The target was a thioredoxin domain-containing protein from Pyrodictiaceae.

Target sequence: MPFKPSTIQEFENMLKKKRVVLALYYREGERHSTYIRELAESLKLNIEPSIPILLVDVSRLEEVRDKYGVTSVPRLQLFLDGNVVWEQLGVLGTISADKEAIRFGIRESLRKQGYTLKDLGIRVYF

Starting binder: MSEEERRERDRLLKEAKELGLDADEFARKAFKKIEKQGITSQEGIFEALIAALEAFIKKKRAQ

Every structure and outcome here was computed, and none was confirmed by experiment.

## Step 1

The binder began with four changes: glutamate 3 to glutamine, aspartate 10 to methionine, leucine 13 to phenylalanine and glutamate 35 to isoleucine. On the target, Glu3 had hydrogen-bonded to Ser72, Leu13 had rested on Leu92, and Glu35 had met Phe104 and paired with Arg107 near Glu108. Asp10 had no steady partner.

The set was predicted to be very harmful. No reliable pose emerged, and no single change could be blamed.

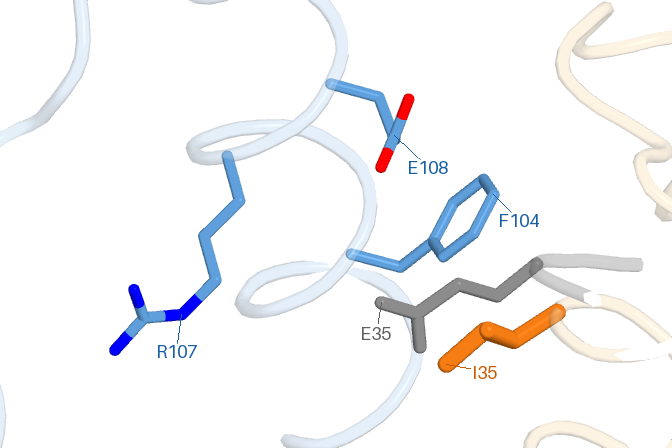
Glutamate 35 to isoleucine near the target's Phe104, Arg107 and Glu108, with the old side chain gray, the new orange and target residues blue. In every panel, a dashed line is a polar contact in that particular model; the discussion ignores those that don't recur across predictions.

## Step 2

Next came glutamine 42 to histidine, in the binder's third helix. Glutamine had lain against the target's Glu87, hydrogen-bonding to its backbone.

This was expected to reduce affinity. The pose became uncertain, perhaps because a rigid ring suited that strand less well than a flexible amide.

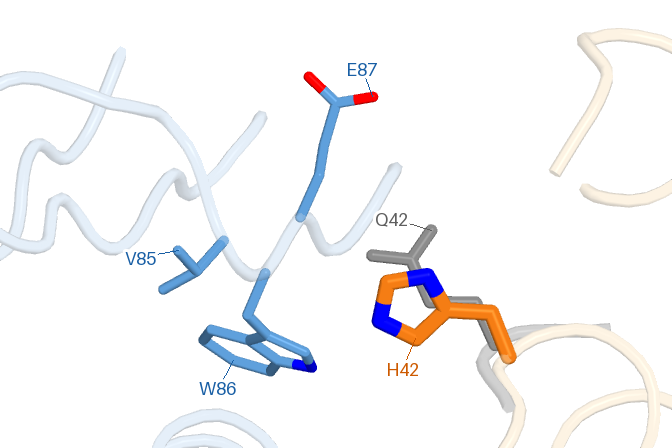
Glutamine 42 to histidine beside the target's Val85, Trp86 and Glu87.

## Step 3

In the same helix, the change was leucine 49 to phenylalanine. Leucine had made no steady target contact.

Predicted to be very helpful, this variant became the current lead. The ring reached the target's Leu92 and Ala97, probably filling a hydrophobic space that leucine could not. The binder shifted, its first helix leaving the target's Leu89 for new contacts with Leu92 and Gly93.

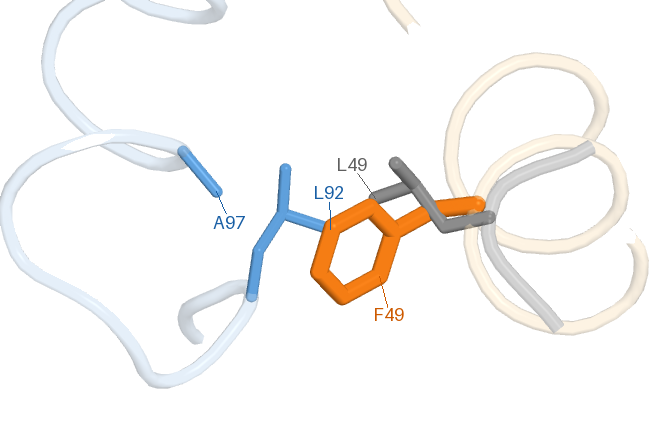
Leucine 49 to phenylalanine by the target's Leu92 and Ala97, with the old binder laid onto the new pose.

## Step 4

The binder's second helix received lysine 36 to glutamate, at a position without a steady target partner.

The charge reversal was predicted to be harmless but brought no gain, so the lead stood. Glutamate also stayed clear of the target, which probably explained the indifference.

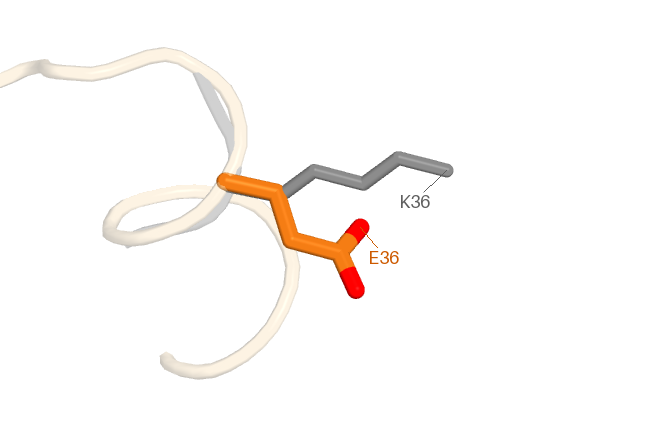
Lysine 36 to glutamate, with no target residue close enough to draw.

## Step 5

This step combined alanine 23 to threonine, glutamate 35 to asparagine, isoleucine 39 to histidine and isoleucine 45 to leucine. Ala23 had grazed the target's Ser96. The other three had touched its Phe104, Ile39 only lightly, and Glu35 now formed a salt bridge with its Arg103.

Affinity was expected to fall sharply, and no dependable pose was found. Disturbing several neighbors of Phe104 together may have been too much.

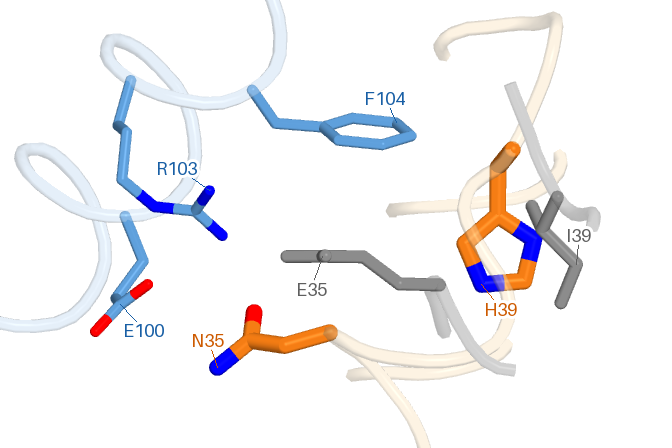
Glutamate 35 to asparagine and isoleucine 39 to histidine, overlaid on the earlier pose near the target's Glu100, Arg103 and Phe104.

## Step 6

The changes were methionine 1 to leucine, arginine 6 to glutamine, alanine 27 to isoleucine and isoleucine 45 to valine. On the target, Met1 had brushed Val91, Arg6 had skimmed Arg31 and His32, Ala27 had sat against Ser96 and Ala97, and Ile45 against Phe104.

The prediction was a large loss of affinity, with no trustworthy pose. Crowding at position 27 was one possible cause.

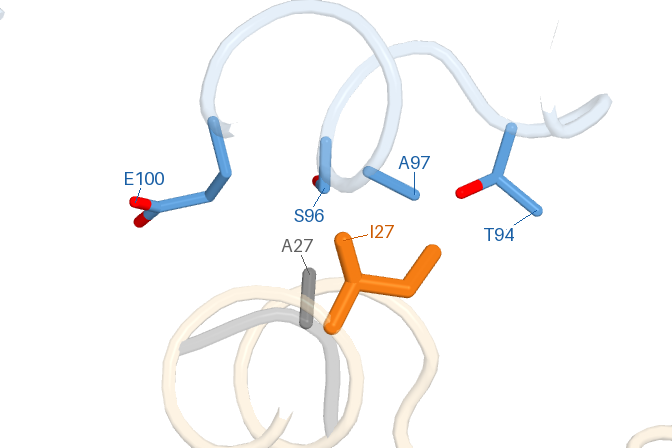
Alanine 27 to isoleucine, overlaid on the earlier pose by the target's Thr94, Ser96, Ala97 and Glu100.

## Step 7

Alanine 27 to glycine removed the methyl group that had rested on the target's Ser96 and Ala97.

It was predicted to be harmless, and the current lead stayed. Glycine only grazed the target, but the backbone at binder positions 23 and 24 gained hydrogen bonds to Ser96, possibly compensating.

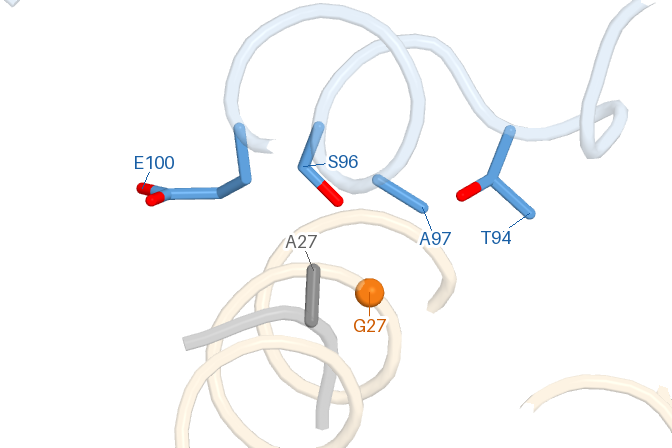
Alanine 27 to glycine facing the target's Thr94, Ser96, Ala97 and Glu100.

## Step 8

Arginine 6 to glutamine now came alone, in the first helix, where arginine had lightly touched the target's Arg31 and His32.

The change was predicted to be harmful. Glutamine kept those faint contacts and also brushed the target's Pro74 and Gly90, which did not explain the loss.

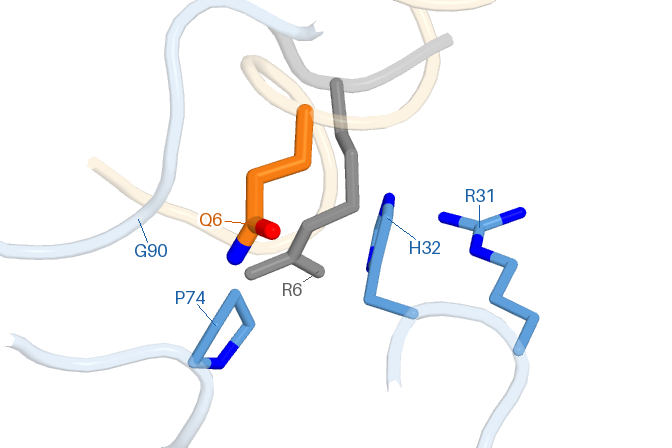
Arginine 6 to glutamine near the target's Arg31, His32, Pro74 and Gly90.

## Step 9

In a binder loop, isoleucine 39 to valine shortened a side chain that had just reached the target's Phe104.

Expected affinity was about unchanged, and the lead was retained. Valine kept the glancing contact, suggesting that the missing carbon had contributed little.

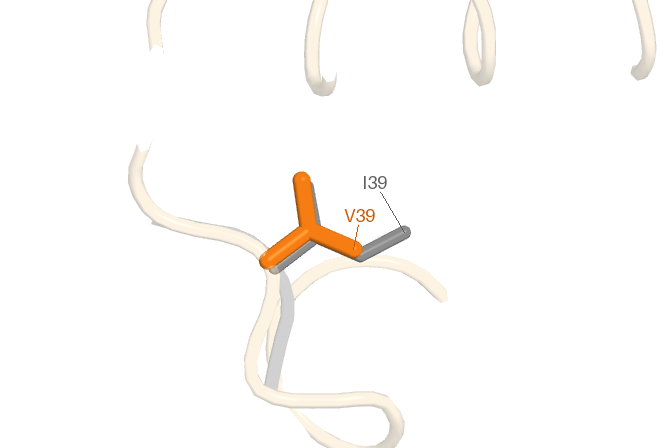
Isoleucine 39 to valine, with no target residue near enough to show.

## Step 10

This step brought arginine 6 to tyrosine, alanine 27 to glycine, glutamate 35 to aspartate and phenylalanine 46 to methionine. The old residues had met, respectively, the target's Arg31 and His32 (lightly), Ser96 and Ala97, Arg103 and Phe104, and Leu92 (lightly).

Together they were expected to reduce affinity greatly. Tyr6 and Met46 actually packed more closely, but Asp35 lost the salt bridge to Arg103, perhaps for lack of reach. Glycine had been tolerated alone, so suspicion fell on the others or the combination.

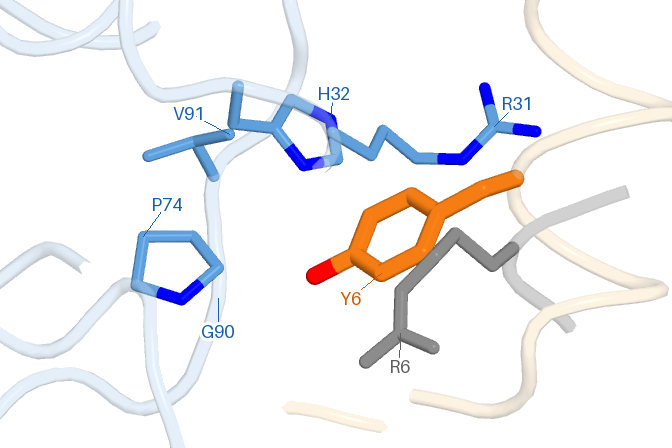
Arginine 6 to tyrosine by the target's Arg31, His32, Pro74, Gly90 and Val91.

## Step 11

Arginine 9 to threonine joined alanine 27 to glycine, glutamate 35 to leucine and glutamine 42 to histidine. Arg9 had hydrogen-bonded to the target's His32 and Val91 backbone while lying on Leu92. Gln42 had engaged the target's Gln88 and Leu89, and Ala27 and Glu35 had their previous partners.

The group was predicted to be very harmful. In a shifted pose, His42 preserved glutamine's contacts, but Thr9 lost the hydrogen bonds and Leu35 the salt bridge. Those polar losses may have mattered.

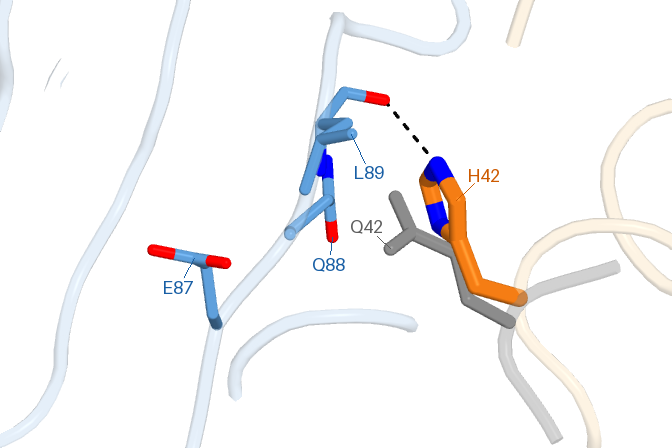
Glutamine 42 to histidine against the target's Glu87, Gln88 and Leu89.

## Step 12

Here the changes were arginine 9 to valine, aspartate 10 to tyrosine, glutamine 42 to isoleucine and phenylalanine 49 to tryptophan. On the target, Arg9 had held His32, Val91 and Leu92, Asp10 had paired with Arg31, Gln42 had met Gln88 and Leu89, and Phe49 had covered Leu92 and Ala97.

A steep drop in affinity was expected. Trp49 kept its packing and added a hydrogen bond to the Leu92 backbone. The other three lost their hydrogen bonds or salt bridge, which plausibly outweighed it.

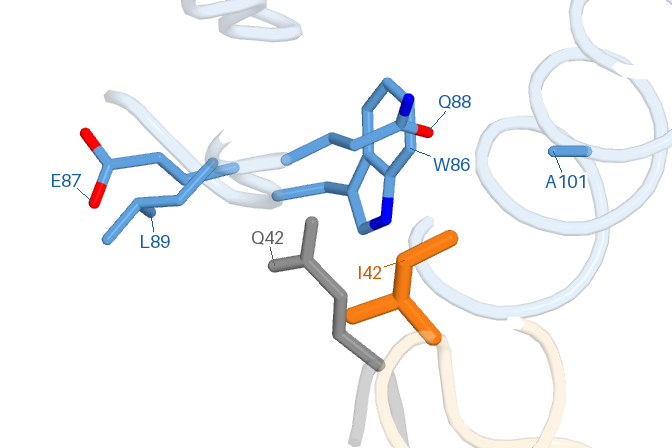
Glutamine 42 to isoleucine among the target's Trp86, Glu87, Gln88, Leu89 and Ala101.

## Step 13

This variant carried glutamate 3 to proline, leucine 21 to valine, alanine 23 to aspartate and glutamate 43 to valine. Only Ala23 had a target contact, a faint one with Ser96.

The set was expected to enhance affinity and became the current lead. Asp23 settled against the target's Thr94, while the others still had no steady partner. That contact may have helped, but it was never tested alone.

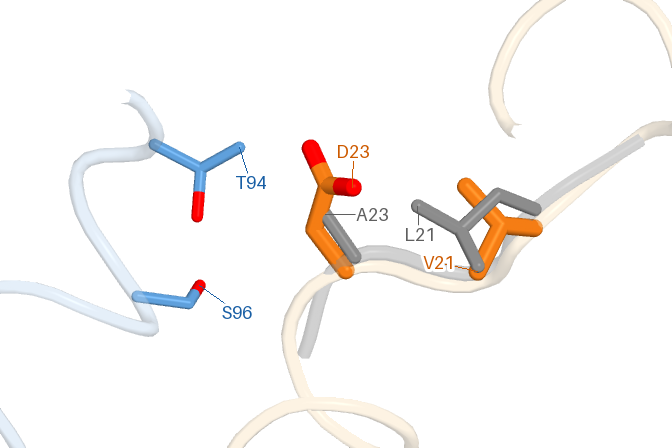
Alanine 23 to aspartate and leucine 21 to valine near the target's Thr94 and Ser96.

## Step 14

Alanine 27 to leucine enlarged the side chain resting on the target's Ser96 and Ala97.

It was predicted to be very harmful. Leucine met the target's Thr94 instead, while the binder's Asp23 lost Thr94 and Asp24 lost its hydrogen bond to Ser96. With glycine tolerated here, the likely problem was bulk where the two proteins approached closely.

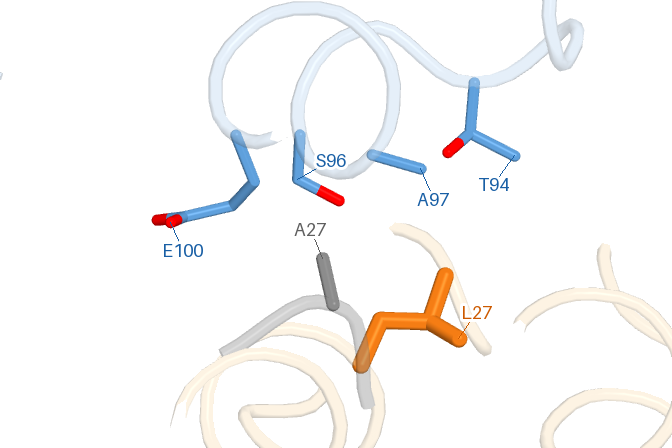
Alanine 27 to leucine beside the target's Thr94, Ser96, Ala97 and Glu100.

## Step 15

Leucine 13 to histidine came with alanine 27 to aspartate, phenylalanine 31 to isoleucine and glutamate 35 to asparagine. On the target, Leu13 had touched Gly93, the binder's Phe31 had spanned Leu92, Glu100 and Ala101, and Ala27 and Glu35 had their usual partners.

Predicted affinity fell greatly, leaving no credible pose. Both the lost aromatic ring and a charge in the tight space at position 27 were plausible causes.

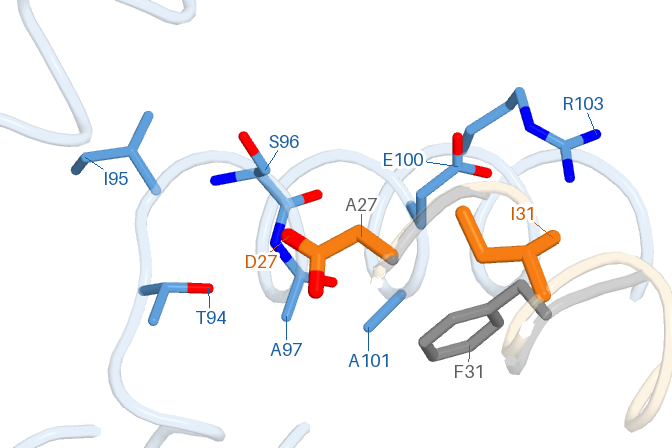
Phenylalanine 31 to isoleucine and alanine 27 to aspartate, overlaid on the earlier pose along the target's Thr94, Ala97, Glu100 and Ala101.

## Step 16

Alanine 27 to aspartate returned with isoleucine 34 to lysine, glutamate 35 to lysine and phenylalanine 49 to leucine. On the target, Ala27 had met Ser96 and Ala97, Ile34 had grazed Phe104, Glu35 had paired with Arg103, and Phe49 had covered Leu92 and Ala97.

These changes were predicted to be very harmful, and the pose was unresolved. They undid the helpful phenylalanine and may have set a positive charge against Arg103, though their effects could not be separated.

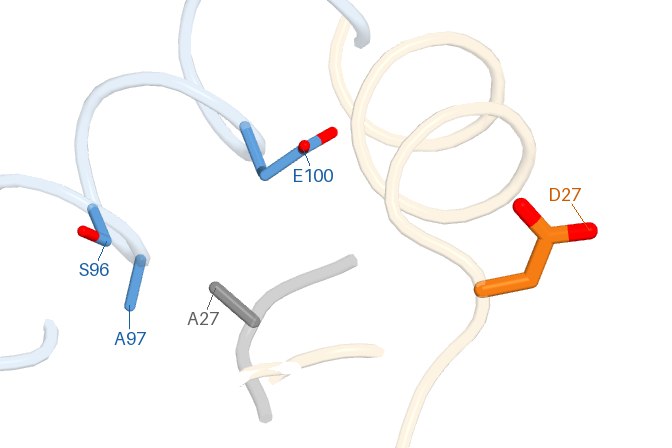
Alanine 27 to aspartate, overlaid on the earlier pose by the target's Ser96, Ala97 and Glu100.

## What the predictions favored

The best design came from step 13, carrying Phe49 along with Pro3, Val21, Asp23 and Val43. Its modelled interface was confident, and its expected affinity far exceeded that of the starting binder.

Final binder: MSPEERRERDRLLKEAKELGVDDDEFARKAFKKIEKQGITSQVGIFEAFIAALEAFIKKKRAQ

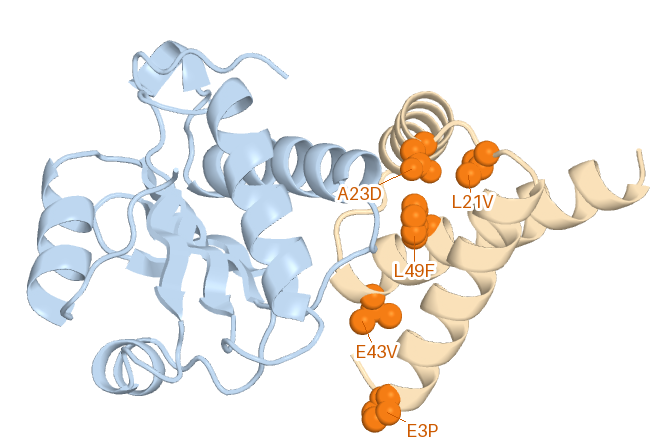
The final complex, with the target pale blue, the binder pale orange and side chains differing from the start as orange spheres.

The predictions favored hydrophobic cover for the target's Leu92 and adjoining helix. The clearest evidence was for phenylalanine at binder position 49, over Leu92 and Ala97. The binder's Phe31, Leu13 and Ile45 extended that cover, though none was tested alone. Position 27 needed a small residue, alanine or glycine.

Around this core, the favored design used polar side chains: Gln42 for the backbone of the target's Glu87 and Leu89, Arg9 for the Val91 backbone, Asp23 against Thr94, Asp24 for Ser96, and Glu35 for Arg103, despite nearby Glu100. Of these, only Gln42 was probed singly.

The predictions argued against bulk at binder position 27, histidine at 42, glutamine at 6 and, less conclusively, trading hydrogen bonds and salt bridges for nonpolar contact.